# Editing a minibinder against a protein-tyrosine-phosphatase

The starting design was a 64-residue minibinder that laid two helices, joined by a loop, against a protein-tyrosine-phosphatase from Pseudomonadota.

Target sequence: MSTYSILLVCTDNLCRSPTAEEVLRQKAIQHGLTDQVRVASAATHDFNTGEPVDFHAQKHAMRRGYDLSGLRARLLHADDFERFDLILAMEESNLLLLRLSCPQKYHDKLHYFTQYCSDPASQDVPDPFYGQPQDFEHVLDVIEDGCEGVLIAVNEEIDHDD

Starting binder sequence: HDEEDEEEEFEEKLNELKFLIEEFPILSEQYRKNKSSNHIFTKSLLKGIADRIIELIEELIEML

Folding the sequences together gives this model.
Amino acid sequence: MSTYSILLVCTDNLCRSPTAEEVLRQKAIQHGLTDQVRVASAATHDFNTGEPVDFHAQKHAMRRGYDLSGLRARLLHADDFERFDLILAMEESNLLLLRLSCPQKYHDKLHYFTQYCSDPASQDVPDPFYGQPQDFEHVLDVIEDGCEGVLIAVNEEIDHDD
Amino acid sequence: HDEEDEEEEFEEKLNELKFLIEEFPILSEQYRKNKSSNHIFTKSLLKGIADRIIELIEELIEML
Repeated sequence: MSTYSILLVCTDNLCRSPTAEEVLRQKAIQHGLTDQVRVASAATHDFNTGEPVDFHAQKHAMRRGYDLSGLRARLLHADDFERFDLILAMEESNLLLLRLSCPQKYHDKLHYFTQYCSDPASQDVPDPFYGQPQDFEHVLDVIEDGCEGVLIAVNEEIDHDD
Repeated sequence: HDEEDEEEEFEEKLNELKFLIEEFPILSEQYRKNKSSNHIFTKSLLKGIADRIIELIEELIEML
């Protein structure tokens, strides 16, 4: 039984990508994909390696049942492009840097996270770090929407390959 | 339409160039401070940025 591995990427790995990691993990459980999907997250920049998720992001996520308290920021590793099947960028600048560092043979793995949202008008998951409480709630809404779309697409991919 | 498309493409490339020029020193400092195997990723990224900067400059000149 092979595991389908998904990596969420943002600039600092403190707010968006770790939230998306845990939301996606929980939705995978809800879809019955616990043993078939593995999720992780990482940063493009080594600003905060080893740091816990932003306190406000943790608080807003916990209100919805997502526990981010055990997650720690990490920098992308060169092996991630091979190790993950799907690599999702939270914003355009993340995707640009991923494409510039990624071997050409793995470029088909790189996608915008928000292409999986039901409303395609948004290109980026906004960074709520300096925002108000409603900004954190908005980001959670976008992440929940996108994670649902990701799992629908991944479930079709797993079934098709079988 | 064609004139707007060409001007829009030029501005997109110029904005990308500005972004990469700003990123290169930030990531260079990160690489110099990083003493773990993770710096392999950052060095690879710096190479990609440098190559893309050169490519963008050449492309922008050709569009003038």

On the helical side of the site, the target's L96, L97 and L100 formed a hydrophobic patch, covered by binder residues E16, F19, L20, L45, I49 and R52. The binder's E23, I26, L27, Q30 and N34 met the target loop bearing H45, D46 and F47, while its F41 lay against a second loop, around L75.

All structures, and all gains, losses and ties in binding, were computed rather than measured. Each mutant was made from the best design so far, the incumbent, and its edit was kept only if predicted binding improved.

## E23->S

The computed verdict on E23->S was greatly reduced binding. E23, in the binder's first helix, had hydrogen-bonded to target H45. Serine was probably too short to reach that partner, although the mutant could not be placed reliably on the target.

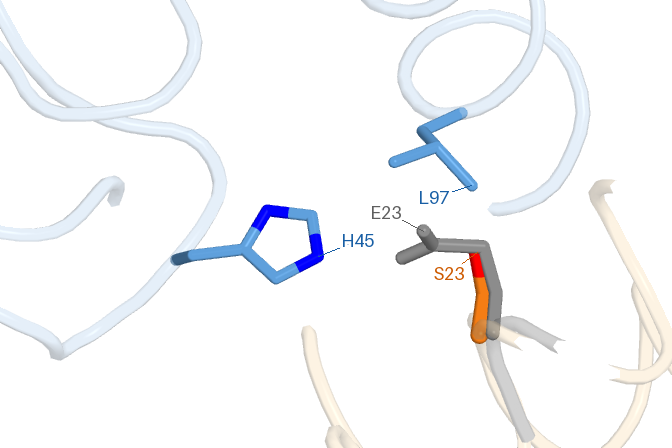
E23->S is shown with the old side chain in gray, the new one in orange, and target H45 and L97 in blue. Each close-up shows one of several predicted models, with close polar atoms joined by dashes; the text counts only contacts that most of the models share.

## R52->W

The binder bearing R52->W was predicted to stick far worse than the incumbent. Arginine, in the second helix, had rested against target L100, and tryptophan did too. The edit exchanged a flexible, charged side chain for a bulky aromatic one, but the contacts did not explain the loss.

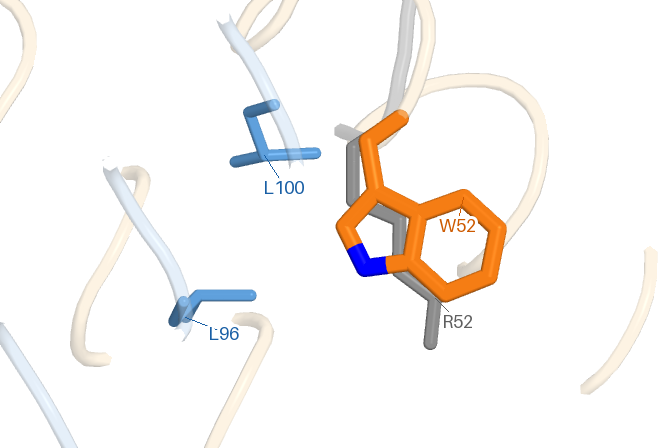
R52->W is shown beside target L96 and L100.

## R52->V

By the model's reckoning, the R52->V mutant was a much weaker binder than the incumbent. Valine only grazed target L100, and binder E16, L20 and F41 lost touch with target L96, L100 and L76, respectively. New polar contacts, including a salt bridge from binder K33 to target D46, apparently did not compensate.

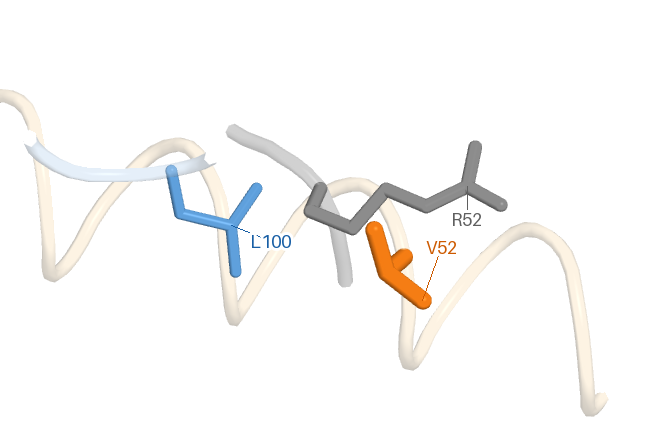
R52->V is shown with target L100.

## H39->P

Compared with the incumbent, H39->P produced tighter predicted binding, and the edit was carried forward. Neither residue made lasting contact with the target from this position at the start of the second helix. Nearby, however, binder S37 gained hydrogen bonds to target D46 and T49, while binder N34 lost its bond to D46 and binder Q30 left target H45. Proline restricts the backbone and often suits a helix's first turn, so it may have helped by shaping the adjoining loop.

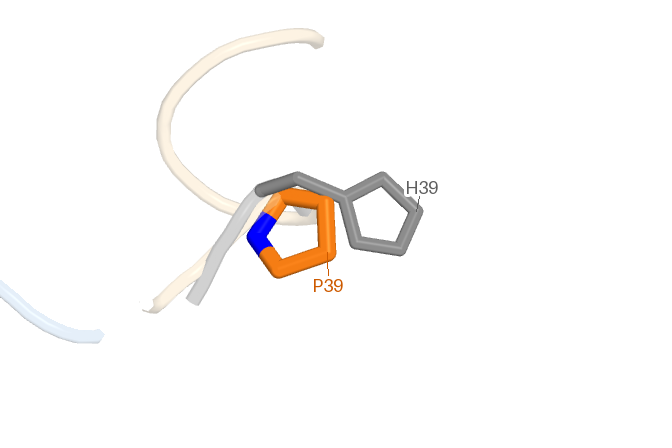
H39->P is shown, with no target residue close enough to draw.

## Y31->N

The modelled verdict on Y31->N was reduced binding relative to the new incumbent. Neither side chain at this first-helix position steadily touched the target. Binder S37 lost its hydrogen bond to target T49, but that alone was thin evidence for a cause.

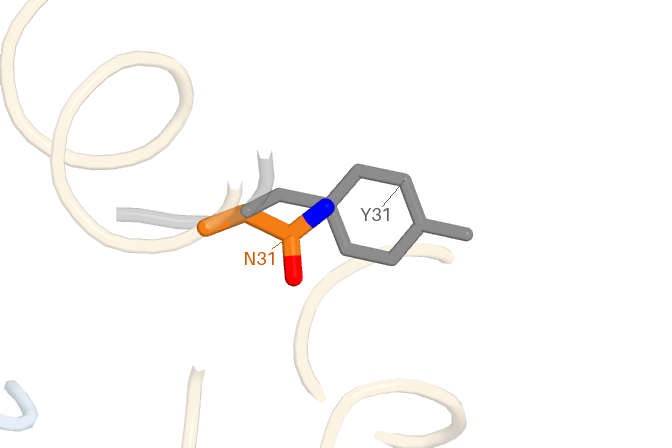
Y31->N is shown, with no target residue in drawing range.

## F41->S

The binder carrying F41->S was expected to hold the target less well than the incumbent. From the second helix, phenylalanine had nestled among target L75, L76, H77, F81 and S101, whereas serine found no stable partner. The binder shifted, and its S37 lost hold of target D46. A small hydroxyl group seemed unable to replace the ring's broad nonpolar surface.

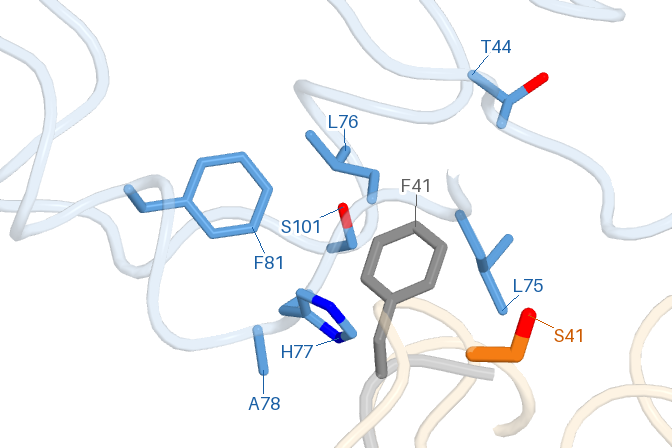
F41->S is shown among target T44, L75, L76, H77, A78, F81 and S101.

## L46->I

In the model's estimation, the L46->I mutant was about as good a binder as the incumbent. Neither isomer engaged the target from this second-helix position, and the swap preserved size and hydrophobicity. With no gain, leucine stayed.

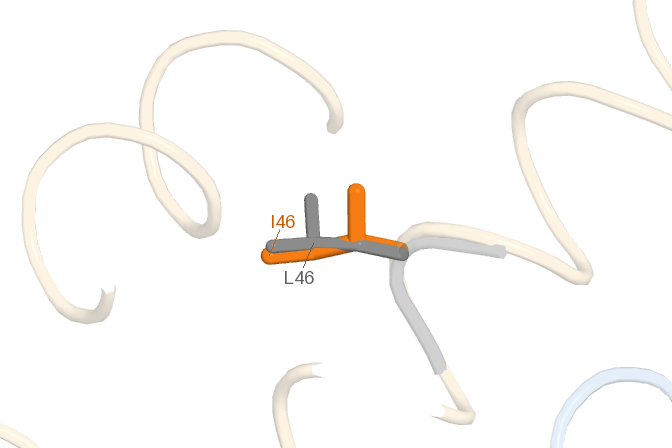
L46->I is shown, with no target residue near enough to include.

## E23->F

Set against the incumbent, E23->F gave far looser predicted binding. As with serine, no trustworthy placement emerged. Since both a small polar residue and a large nonpolar one fared badly, the likely requirement was glutamate's combination of reach and hydrogen bonding to target H45.

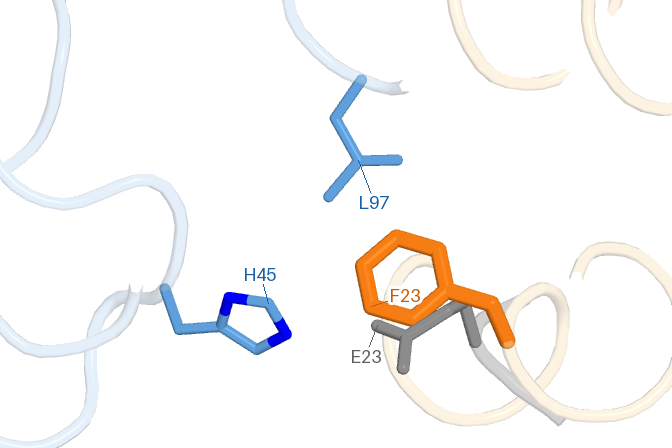
E23->F is shown with target H45 and L97.

## Q30->H

For Q30->H, the computed verdict was essentially unchanged binding. Like glutamine at this first-helix position, histidine lay against target D46 and hydrogen-bonded to its backbone, and it also reached target F47. Binder L20 and F41 added contacts with target L96 and A78, while binder S37 lost its bond to target T49. These changes brought no clear advantage.

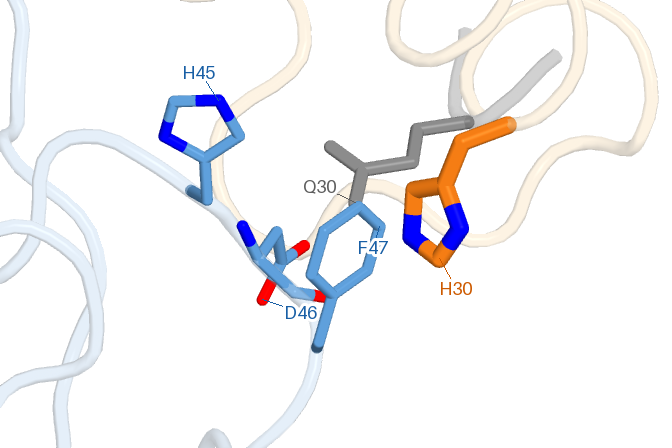
Q30->H is shown beside target H45, D46 and F47.

## F41->A

With F41->A, the binder was predicted to stick worse than the incumbent. Alanine kept none of the ring's contacts around target L75 and F81, and the binder shifted with the same contact changes seen for serine. Because alanine is nonpolar, this suggested that the missing bulk mattered more than serine's polarity.

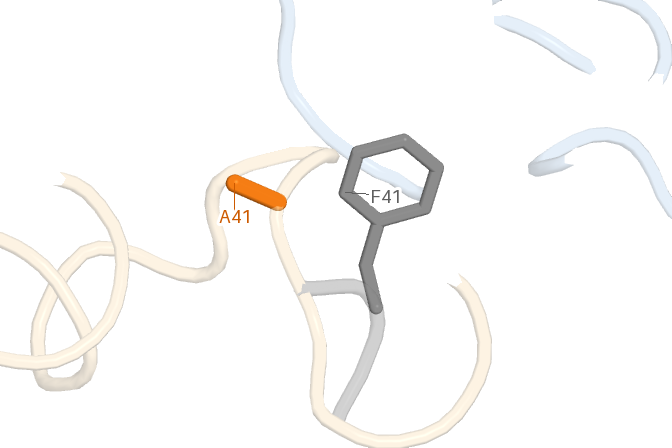
F41->A is shown with the old binder laid onto the new pose and no target residue close enough to draw.

## F19->S

The model rated the F19->S mutant a far weaker binder than the incumbent. F19, in the first helix, had covered target S93, L96 and L97, but serine merely brushed L96. Exposed leucines favor a large nonpolar partner that shields them from water, and losing that cover was the probable cost.

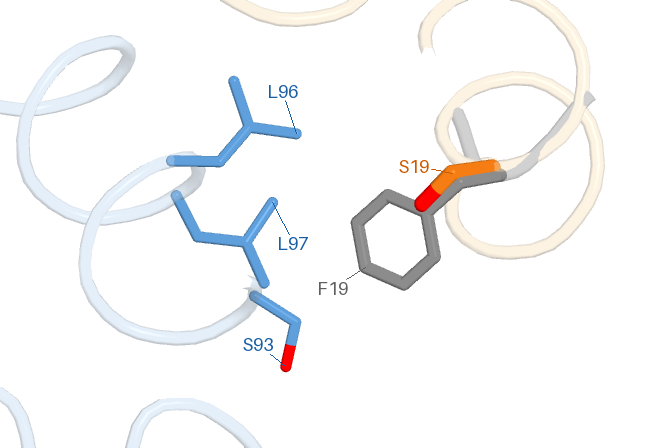
F19->S is shown facing target S93, L96 and L97.

## Q30->N

Relative to the incumbent, Q30->N produced roughly equivalent predicted binding. The shorter amide lost the hydrogen bond to the backbone of target D46 and scarcely reached that residue. Binder I40 and F41 gained contact with target A78, so either that packing compensated or the bond had contributed little.

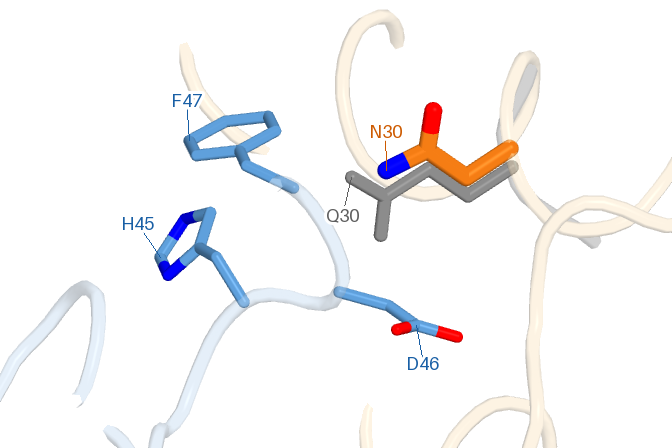
Q30->N is shown with target H45, D46 and F47.

## N38->Q

The predicted verdict on N38->Q was sharply reduced binding. In the incumbent's loop, N38 had hydrogen-bonded to the backbone of target L75 and L76 and fitted against both, as well as H77. Glutamine only skimmed target H77, A78 and D79, and binder S37 lost its bonds to target D46 and T49. The same amide, set one carbon farther out, apparently no longer fitted.

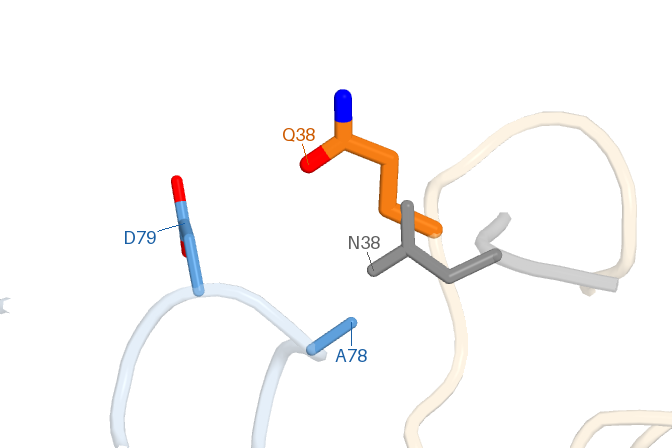
N38->Q is shown near target A78 and D79, with the old binder laid onto the new pose.

## R52->P

The binder bearing R52->P was modelled as sticking about as well as the incumbent, so arginine stayed. Proline kept contact with target L100. Binder Q30 gained contacts with target T44, H45 and L75, while binder L20 left L100 and binder S37 released target D46. Proline usually strains a helix, and the contacts did not show why it was tolerated when tryptophan and valine, both tried before H39->P, were not.

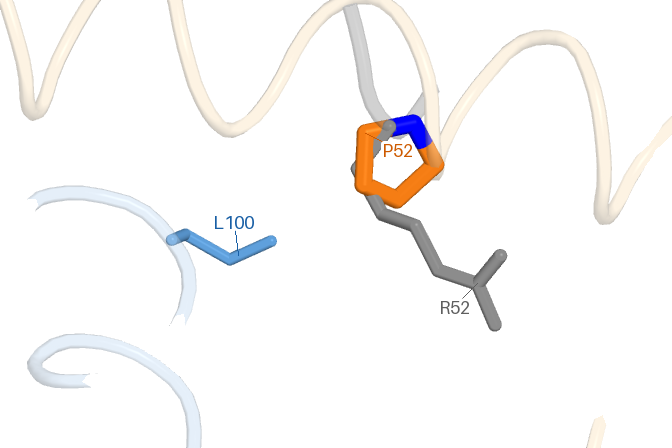
R52->P is shown beside target L100.

## L45->N

By the model's reckoning, the L45->N mutant bound far more weakly than the incumbent. Leucine, in the second helix, had pressed against target L97 and S101, but asparagine retained only S101. The binder shifted, and its S37 lost its hydrogen bonds to the target. A polar amide was presumably a poor partner for the target's leucine.

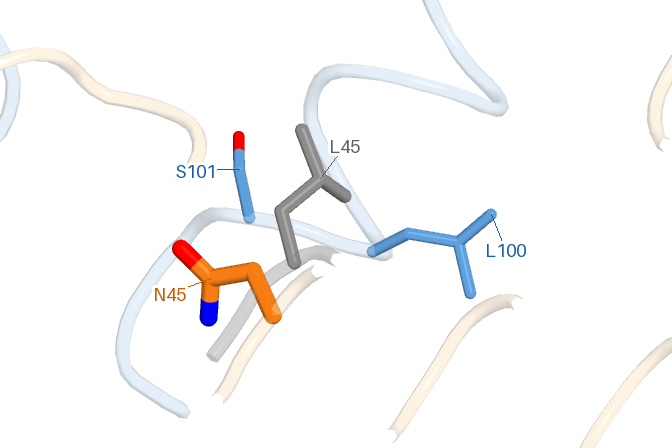
L45->N is shown near target L100 and S101, with the old binder laid onto the new pose.

## I61->K

I61->K left computed binding about level with the incumbent's and was not kept. Near the end of the second helix, neither residue held any contact with the target, which probably explained why the added charge mattered little.

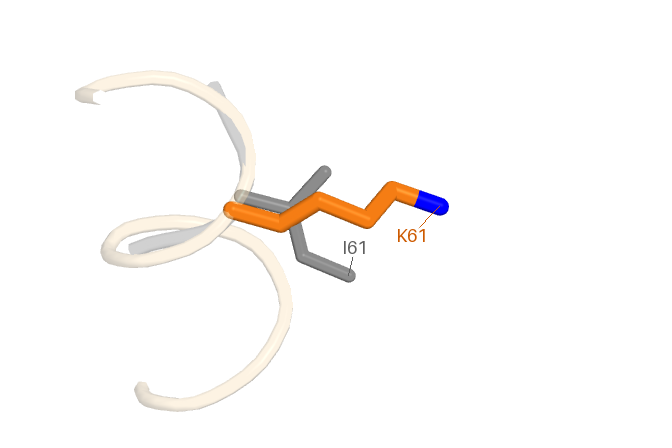
I61->K is shown, with no target residue in drawing range.

## N38->Y

The model's verdict on N38->Y was greatly reduced binding. Tyrosine made no lasting contact, forfeiting asparagine's bonds to the backbone of target L75 and L76, and binder S37 again lost target D46 and T49. Together with glutamine, this suggested that the loop needed a compact polar residue here.

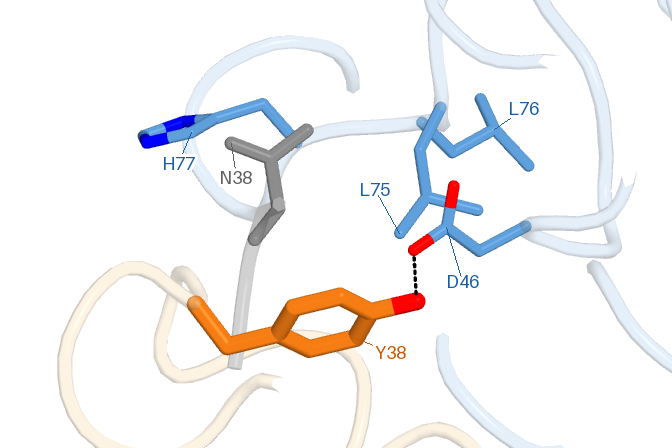
N38->Y is shown with target D46, L75, L76 and H77.

## Q30->Y

The binder bearing Q30->Y was predicted to stick better than the incumbent, and replaced it. Tyrosine kept the packing and backbone hydrogen bond at target D46 and added contact with target F47. Binder L20, Y31 and I40 gained contacts with target L96, D46 and A78, respectively, while binder I26 left F47 and binder S37 lost target T49. Histidine had reached the same partners without benefit, so tyrosine's larger ring, or the accompanying adjustments, may have made the difference.

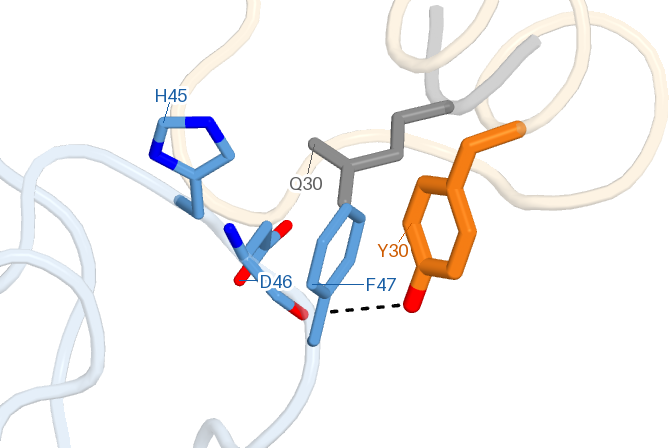
Q30->Y is shown beside target H45, D46 and F47.

## The final design and what the target favors

The best design overall was H39->P + Q30->Y, which had a confidently modelled interface and was predicted to bind far better than the start.

Final binder sequence: HDEEDEEEEFEEKLNELKFLIEEFPILSEYYRKNKSSNPIFTKSLLKGIADRIIELIEELIEML

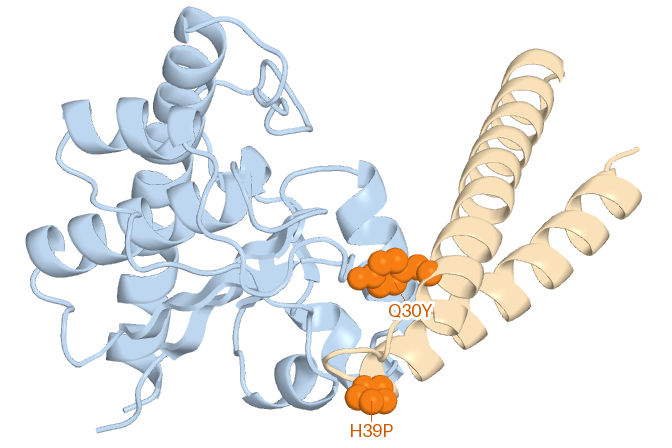
The final complex is shown with the target in pale blue, the binder in pale orange, and the side chains from H39->P + Q30->Y as orange spheres.

The predictions favored large hydrophobic side chains at the heart of the interface: binder F19 over target L96 and L97, binder L45 against L97, and binder F41 among target L75, L76, H77 and F81. Along the target's loops, they favored polar groups of suitable reach, with binder E23 meeting target H45 and binder N38 meeting the backbone of L75 and L76.

Predicted binding improved with proline at binder position 39, which apparently acted through the neighboring loop, and with tyrosine at position 30, against target D46 and F47. Binder Y31 was better retained than changed to asparagine, whereas positions 46 and 61 accepted the edits tried.

On these predictions, a binder should avoid small or polar replacements at positions 19, 41 and 45, loss of the glutamate at 23, longer side chains at 38, and tryptophan or valine at 52.